# Tuning an antibody against a YlmC/YmxH family sporulation protein

The surface this antibody Fv covers combines strands bearing hydrophobic side chains with loops offering exposed backbone and charged groups. It belongs to a YlmC/YmxH family sporulation protein from Amphibacillus marinus. All structures and binding outcomes here are computed, and none comes from an assay.

Target sequence: MLMITLSMLQAKEIVSIATGERMGNVIDLEIDVEKGLILEIIIANRSGLSGIFQKQGESIIPWSHIVTFGNDVILVK

Starting antibody: VH: QVQLVQSGAEVRKPGASVKVSCKASGDTSKIYYISWVRQAPGQGLEWMGSILVYYDVTAYAQKFQGRVTITADESTSTAYMELSSLRSEDTAIYYCAREVSILSGKRSWGKGTLVTVSS VL: DIQMTQSPSTLSASIGDRVTITCRASEGIEEYLAWYQQKPGKAPKLLIYKASSLQSGAPSRFSGSGSGTDFTLTISSLQPDDFATYYCQQYDGIHYTFGGGTKLEIK

Co-folded model of the target and the binder:
Amino acid sequence: MLMITLSMLQAKEIVSIATGERMGNVIDLEIDVEKGLILEIIIANRSGLSGIFQKQGESIIPWSHIVTFGNDVILVK
Amino acid sequence: QVQLVQSGAEVRKPGASVKVSCKASGDTSKIYYISWVRQAPGQGLEWMGSILVYYDVTAYAQKFQGRVTITADESTSTAYMELSSLRSEDTAIYYCAREVSILSGKRSWGKGTLVTVSS
Amino acid sequence: DIQMTQSPSTLSASIGDRVTITCRASEGIEEYLAWYQQKPGKAPKLLIYKASSLQSGAPSRFSGSGSGTDFTLTISSLQPDDFATYYCQQYDGIHYTFGGGTKLEIK
């Protein structure tokens, strides 16, 4: 049974399993306040390691699309 | 385009370990998923586990958790599967398979490595 | 681990027959299902990916359908080259599971 803090969550880089590309880090969450559930993670689009910025703005990823938590990454669909 | 070259056949006694290698050539992708799938004589295909190279994320089938270790050496483009505490029922052909795009379903397959466990 | 129940385990059929093989997943896998053909002494050969997409070079008599938990592979008119063993495989994520296989034999 694993626990993760917000700071730990934000320290991991989001990676698409379909493309293998880094998508960025978590900057915000959408929470269902009535149920106390995280609905979505919001990430800032970045391609800084490649030096190429392909997208501007934010990506919204449903919590259900998280595949696994690695040491340094979070894999998403 | 990608060619997967697996190490040669192995013979082991019960209780030993075996380590099989899978070298990829012909593609310069740094991020790829290597899976190990085995098939005992007359039996079906059985996924053992996988590694997402570059990010070093592993996944193991529950049946093999604790007996199998999957690693990769990025500098040589080689993945390894080590199976410990061998039994005669571990006699099988061990395949590696590679995909660049997880969820695509498209894989390149090695030709297999026969591992024989006999007393 | 997601269980894949494949049926039948053995199927006898004649050239020209329409053949259907099924797989059921223990939980929803969307469309992340592949079908493989395997002949003795050979590595598995991909026929269908993403439940219904025909792999390049695979004969058009093969088709796949389904989503969620229930999937089928259909061969519309059997040819001599189709006598082989068939496996479904789920890939919804990074953990994979093969079905038990269907050996398709000549009647």
């Amino acid at each position: 049974m694993l626990m993760i803090t917000l700071s730990m969550l934000q320290a991991k880089e989001i990676v698409s399993i379909a493309t293998g590309e880094r998508m960025g880090n978590v900057i915000d969450l959408e929470i269902d306040v009535e149920k106390g559930l995280i609905l979505e993670i919001i990430i800032a689009n970045r391609s800084g390691l490649s030096g190429i910025f392909q997208k501007q703005g934010e990506s919204i990823i449903p919590w259900s699309h998280i595949v696994t938590f690695g040491n340094d990454v979070i894999l998403v669909k | 385009q990608v060619q997967l070259v697996q190490s040669g056949a192995e013979v082991r006694k019960p209780g030993a370990s075996v380590k099989v290698s899978c070298k990829a050539s012909g593609d310069t992708s740094k991020i790829y998923y290597i899976s190990w799938v085995r098939q005992a004589p007359g039996q079906g295909l059985e996924w053992m586990g996988s590694i997402l190279v570059y990010y070093d994320v592993t996944a193991y089938a529950q049946k093999f958790q604790g007996r199998v270790t999957i690693t990769a050496d990025e500098s040589t483009s080689t993945a390894y599967m080590e199976l410990s505490s061998l039994r005669s029922e571990d006699t099988a052909i061990y395949y590696c398979a590679r995909e660049v795009s997880i969820l695509s379903g498209k894989r390149s397959w090695g030709k297999g490595t026969l591992v024989t466990v006999s007393s | 681990d997601i269980q894949m129940t494949q049926s039948p385990s053995t199927l006898s059929a004649s050239i020209g027959d329409r053949v259907t093989i099924t797989c059921r997943a223990s939980e929803g896998i969307e469309e992340y299902l592949a079908w493989y053909q395997q002949k003795p002494g050979k590595a598995p050969k991909l026929l269908i990916y993403k439940a219904s997409s025909l792999q390049s070079g695979a004969p058009s008599r093969f088709s796949g359908s389904g989503s969620g938990t229930d999937f089928t592979l259909t061969i519309s008119s059997l040819q001599p080259d189709d006598f082989a063993t068939y496996y479904c495989q789920q890939y919804d994520g990074i953990h994979y599971t093969f079905g038990g296989g269907t050996k398709l034999e000549i009647k």

H: and L: mark the antibody's heavy and light chains, each numbered sequentially, and target residues have no prefix. Every variant is built from and compared with the reference, the best design so far.

## H:Y54R and H:Y55A

Q: What happens when neighbouring CDR-H2 tyrosines become arginine and alanine?

A: Predicted binding is greatly reduced. In the reference, H:Y54 lies against R22 and hydrogen-bonds to it, while H:Y55 covers V15 and V73 and bonds to the G20 backbone. The variant cannot be placed reliably, perhaps reflecting lost ring packing and repulsion from R22.

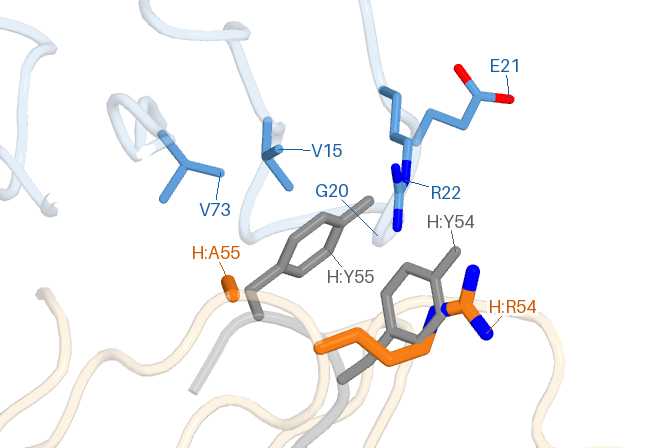
H:Y54R and H:Y55A near V15, G20, R22 and V73, with old side chains gray, new ones orange and target residues blue. Only one of the repeated predictions is pictured each time, with dashes for its possible hydrogen bonds; the text follows the consensus of the predictions, so the two can differ.

## H:Y54R, L:Y91N and L:H95P

Q: How does the same arginine fare alongside asparagine and proline in CDR-L3?

A: This variant is expected to be a much weaker binder, and its position is uncertain. Neither original light-chain residue contacts the target steadily, so any harm there may come through loop shape. H:Y54R again puts positive charge where R22 meets a ring.

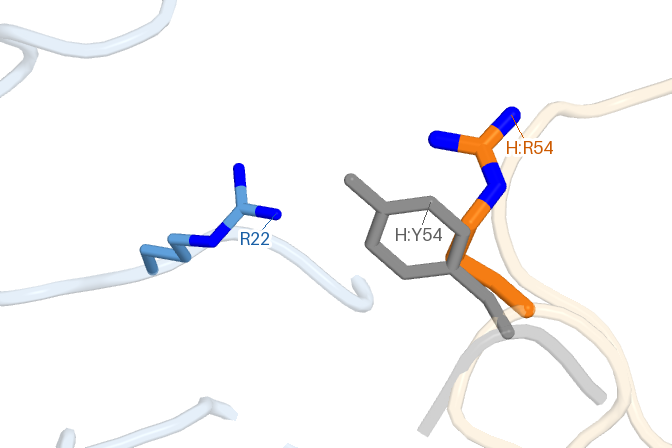
H:Y54R beside R22, overlaid on the reference pose.

## H:I102S and L:I94L

Q: What if two CDR3 isoleucines become serine and leucine?

A: The pair is predicted to weaken binding. H:S102 keeps the contact and backbone hydrogen bond with I17 but offers less hydrophobic surface. L:L94 holds V67 and T68 yet misses L75. Elsewhere, H:Y33 gains a bond to the I17 backbone and H:Y54 loses its bond to R22.

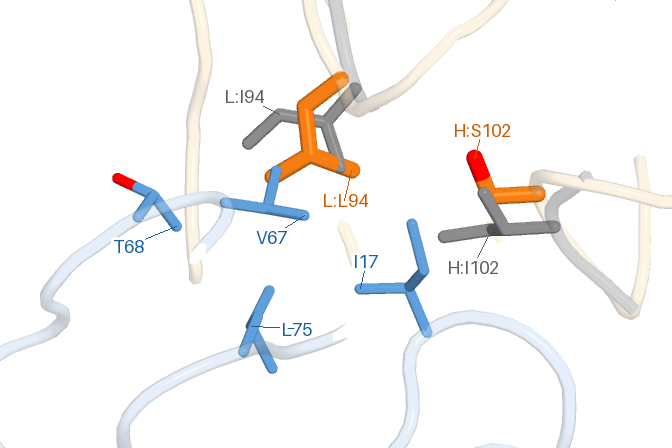
H:I102S and L:I94L with I17, V67, T68 and L75.

## H:Y54L, H:S101R and L:I94L

Q: What do two leucines and a CDR-H3 arginine do together?

A: They are expected to reduce affinity. H:L54 gives up the tyrosine's hold on R22, and H:R101 only grazes A18, whose backbone the serine bonded. L:L94 again misses L75, and H:I102 loses its backbone bond to I17.

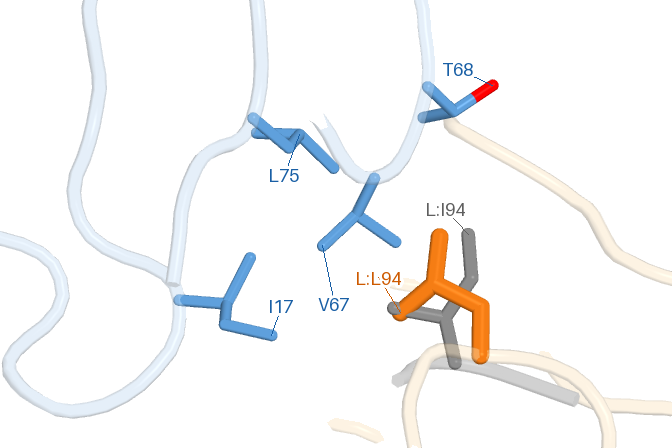
L:I94L among I17, V67, T68 and L75.

## H:Y55K, H:V57M and L:E30Y

Q: How do lysine and methionine in CDR-H2 combine with tyrosine in CDR-L1?

A: They are predicted to impair binding severely, and no dependable complex emerges. Plausibly, lysine suits V15 and V73 poorly, and tyrosine cannot replace the salt bridge from L:E30 to K77. The effect of replacing H:V57, which rests on L75, cannot be separated.

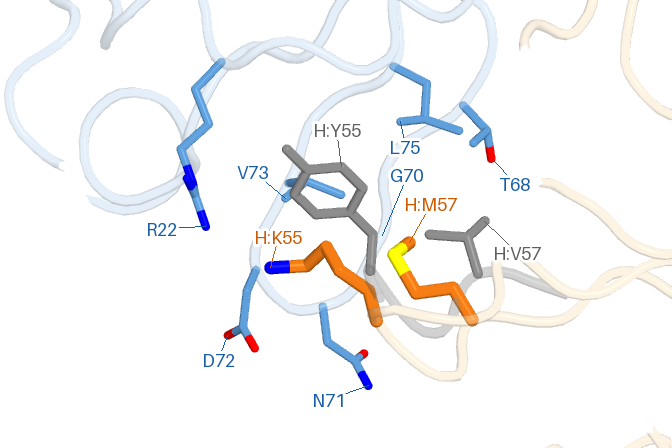
H:Y55K and H:V57M overlaid on the reference pose near R22, T68, V73 and L75.

## H:Y55F and L:I94L

Q: What follows from removing the H:Y55 hydroxyl while putting leucine at L:94?

A: Predicted binding is reduced. Phenylalanine cannot make the tyrosine's hydrogen bond to G20, and leucine misses L75 in earlier variants. Either could matter, but the modelled arrangement is too uncertain to tell.

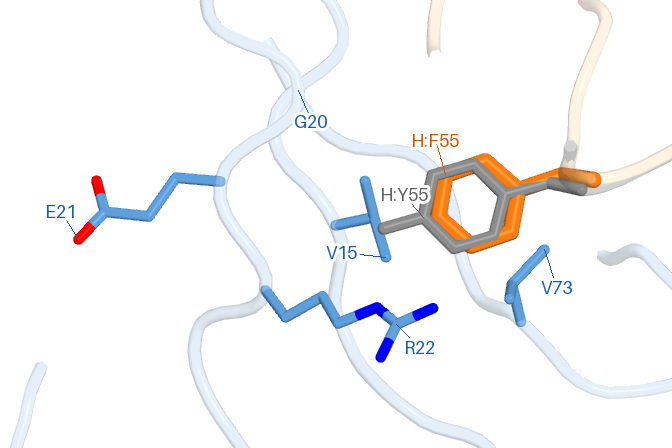
H:Y55F with V15, G20, R22 and V73.

## H:Y55R and H:I102V

Q: What about arginine at H:55 with valine at H:102?

A: A weaker binder is expected. H:R55 lies against D72 and V73, without the tyrosine's V15 contact or G20 bond, while valine preserves the I17 interactions. H:I31 moves from G20 to R22, and H:Y54 gains a bond to E13, apparently too little compensation.

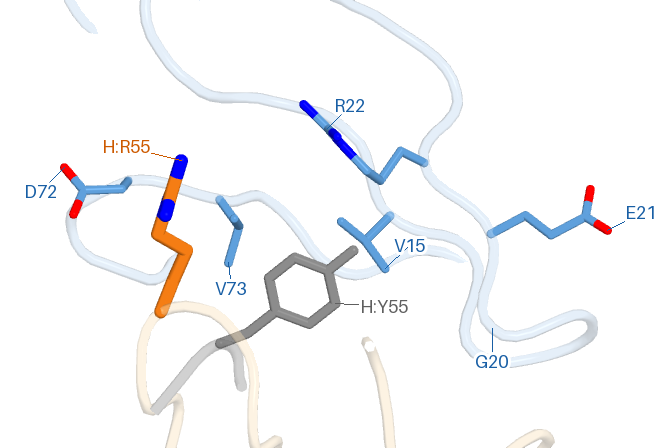
H:Y55R near V15, G20, D72 and V73.

## H:I102T and H:L103I

Q: How does CDR-H3 respond to threonine followed by isoleucine?

A: The substitutions are predicted to impair binding. Both positions gain backbone bonds to A18, but H:103 shifts its packing from I17 to A18. H:Y55 trades its G20 bond for E13, H:I31 leaves G20 and H:V57 leaves L75. The new hydrogen bonds seem not to repay the lost packing.

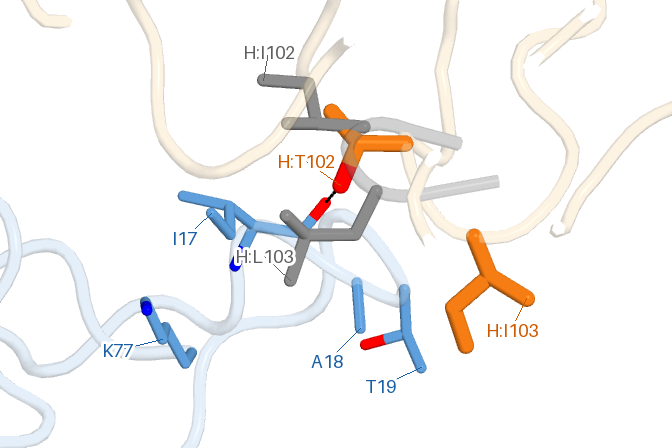
H:I102T and H:L103I with I17, A18, T19 and K77.

## H:L103G and L:G93D

Q: What if one CDR3 loses a side chain and the other gains one?

A: Predicted binding is sharply reduced, with no trustworthy placement. H:L103G removes a hydrophobic partner of I17. L:G93D may also push a charge toward I17 and V67, which the glycine just brushes.

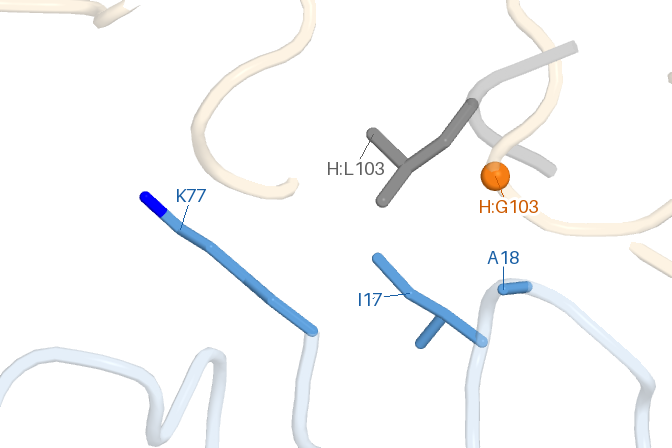
H:L103G beside I17, A18 and K77.

## H:I102V and L:I94M

Q: What comes of exchanging these isoleucines for other hydrophobic residues?

A: The exchange is expected to reduce affinity. Methionine keeps V67 and L75 but swaps T68 for I17. Valine still touches I17, though its backbone bond disappears as H:Y33 gains one there. Valine keeps that bond when paired with H:Y55R, so the loss seems to depend on context.

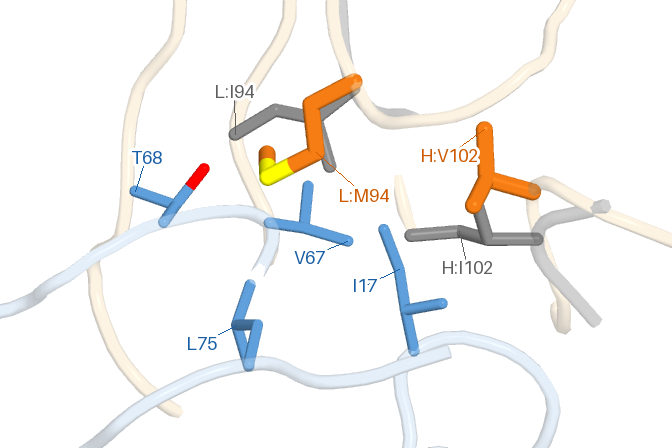
H:I102V and L:I94M near I17, V67, T68 and L75.

## H:I31L, H:Y55L and L:D92E

Q: How do two heavy-chain leucines and a longer light-chain acid fare?

A: They are predicted to weaken binding greatly, leaving the complex poorly defined. Leucine lacks the ring and hydroxyl of H:Y55. The milder substitutions might also disturb the fit of H:I31 against G20 or the salt bridge from L:D92 to K77.

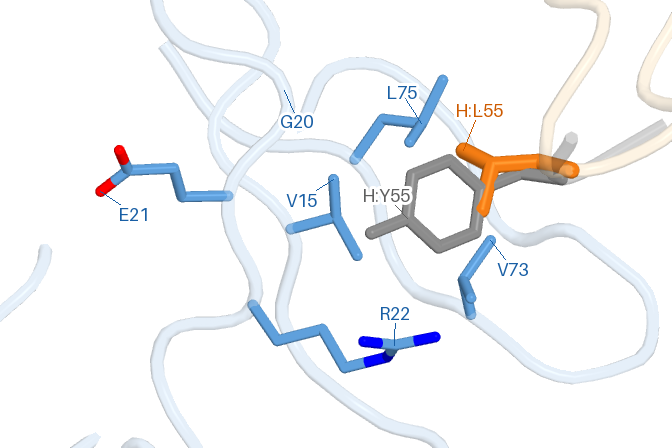
H:Y55L overlaid on the reference pose with V15, G20, R22 and V73.

## H:V57E, H:I102M and L:E30Y

Q: What happens when glutamate enters CDR-H2, methionine CDR-H3 and tyrosine CDR-L1?

A: The variant is expected to be a weaker binder. H:E57 leaves L75 for G70, V73 and the N71 backbone. H:M102 stays on I17, whose backbone bond passes to H:L103. L:Y30 merely skims K77, and the missing salt bridge may contribute, along with lost G20 contacts.

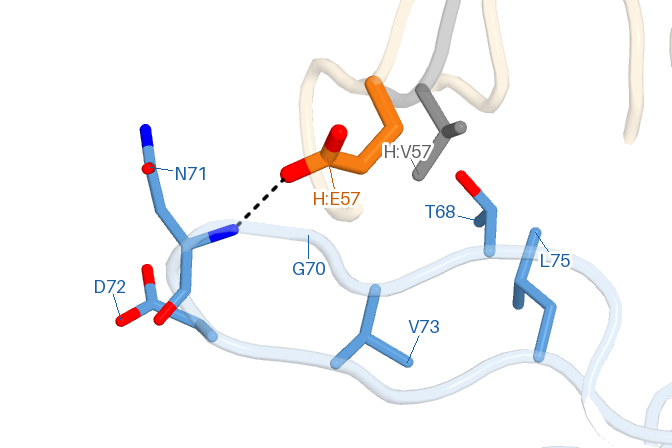
H:V57E among G70, N71, V73 and L75.

## L:D92S and L:G93N

Q: What do neutral polar residues do at these CDR-L3 positions?

A: Predicted binding is much reduced, and the antibody has no clear placement. Serine removes a charge that pairs with K77, while asparagine may crowd the space beside I17 and V67.

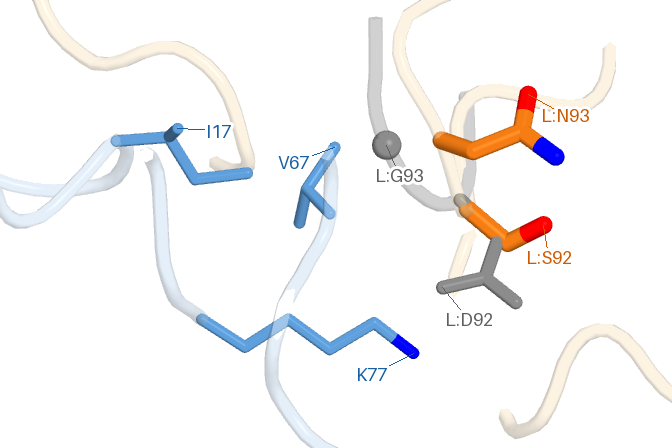
L:D92S and L:G93N overlaid on the reference pose near I17, V67 and K77.

## H:Y55F, H:V57F and H:S101Y

Q: How do two CDR-H2 phenylalanines combine with a CDR-H3 tyrosine?

A: They are predicted to strengthen binding, and this variant becomes the reference. H:F55 loses the G20 bond but adds E13 and D72 to its packing. H:F57 reaches T68 and G70 as well as L75, and H:Y101 replaces serine's A18 bond with a ring across A18, T19 and G20.

Around them, H:L103 takes over the I17 backbone bond from H:I102, H:I31 moves to R22, and H:L52 leaves L75. Broader aromatic coverage is a likely explanation, though no single substitution can be credited.

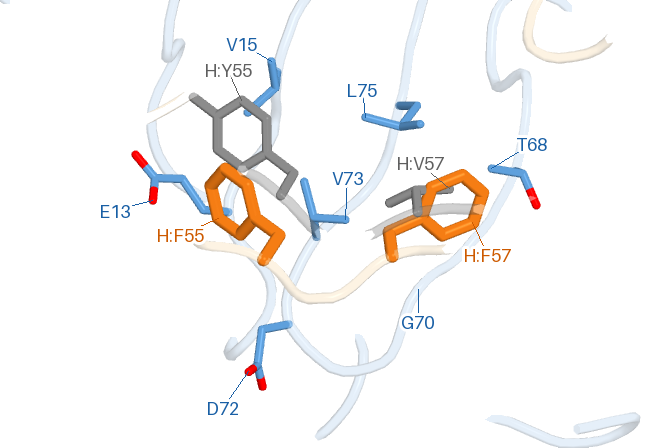
H:Y55F and H:V57F with E13, V15, T68, G70, D72, V73 and L75.

## H:I31M, H:F57L and H:I102E

Q: What if methionine, leucine and glutamate enter the new reference's heavy-chain loops?

A: A far weaker binder is expected, with no reliable structure for the complex. Glutamate brings charge to the position facing hydrophobic I17, and leucine may cover less of T68, G70 and L75 than the ring. Methionine could also alter the R22 contact.

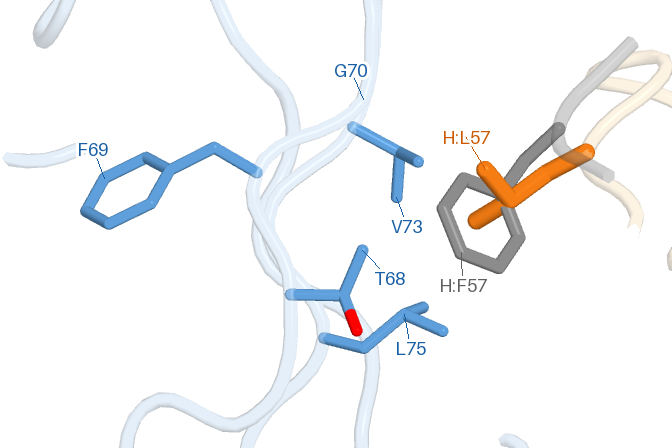
H:F57L near T68, G70, V73 and L75.

## H:Y54N, H:Y101F and L:Y32V

Q: What follows when three tyrosines become asparagine, phenylalanine and valine?

A: The combination is expected to reduce affinity greatly. H:N54 loses R22 and only brushes D72, while H:F101 keeps A18 and T19 but not G20. The salt bridges from L:E30 and L:D92 to K77 also vanish, suggesting that L:Y32, despite touching K77 only lightly, may help organize them.

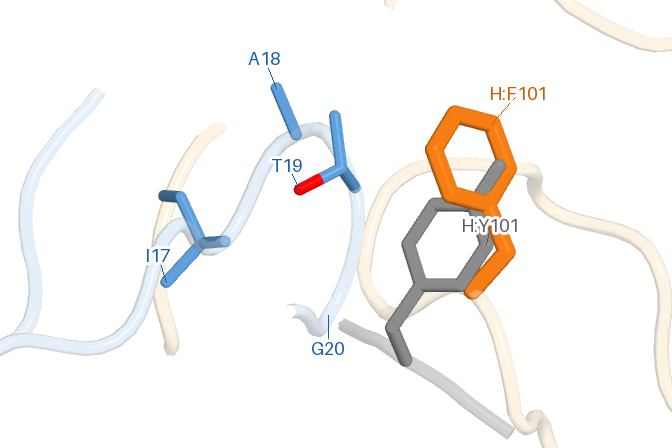
H:Y101F beside I17, A18, T19 and G20.

## H:K30Q and H:F55Y

Q: What does restoring tyrosine at H:55 do alongside a CDR-H1 glutamine?

A: Predicted binding is improved, and both substitutions are kept. H:Y55 retains the phenylalanine's packing and adds hydrogen bonds to E13 and R22. H:Q30 grazes R22, where lysine made no steady contact. The new bonds, less positive charge near R22, or both may account for the gain.

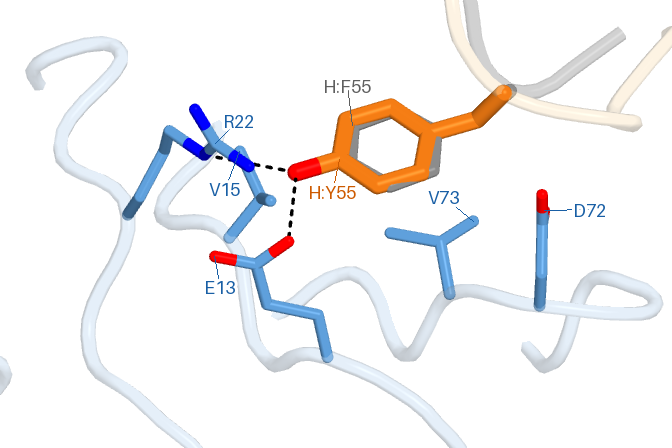
H:F55Y with E13, V15, R22, D72 and V73.

## H:K30Q, H:V57F and H:S101Y together

The best design carries these three net substitutions and is expected to be a much stronger binder than the starting antibody. Its interface is modelled with confidence.

Final antibody: VH: QVQLVQSGAEVRKPGASVKVSCKASGDTSQIYYISWVRQAPGQGLEWMGSILVYYDFTAYAQKFQGRVTITADESTSTAYMELSSLRSEDTAIYYCAREVYILSGKRSWGKGTLVTVSS VL: DIQMTQSPSTLSASIGDRVTITCRASEGIEEYLAWYQQKPGKAPKLLIYKASSLQSGAPSRFSGSGSGTDFTLTISSLQPDDFATYYCQQYDGIHYTFGGGTKLEIK

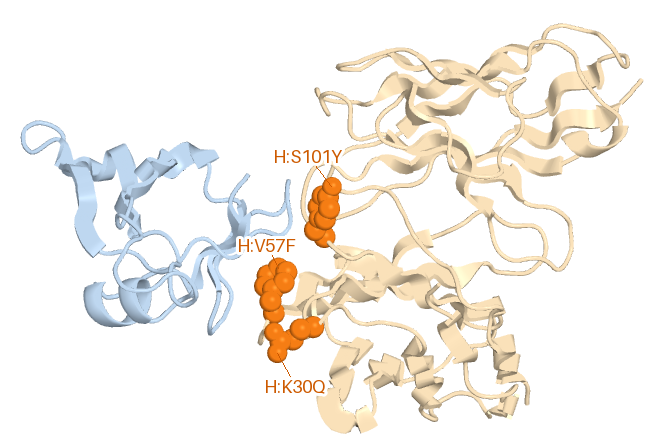
The whole final complex, with the target pale blue, the antibody pale orange and side chains that differ from the start as orange spheres.

## What this target wants

The predictions favor aromatic coverage: H:Y54 on R22, H:F57 on T68 and L75, and H:Y101 across A18 to G20. Tyrosine suits H:55, where its ring covers V15 and V73 and its hydroxyl reaches E13 and R22. Nearby, H:D56 hydrogen-bonds with N71 and D72, though it is never varied.

They also favor hydrophobic H:I102 and H:L103 around I17, isoleucine at L:94 against T68, and acidic L:E30 and L:D92 beside K77.

The changes to avoid are non-aromatic residues at H:54 or H:55, polar ones at H:102, a side chain at L:93 and loss of the acids facing K77. Every variant combines substitutions, so these preferences remain inferences about individual positions.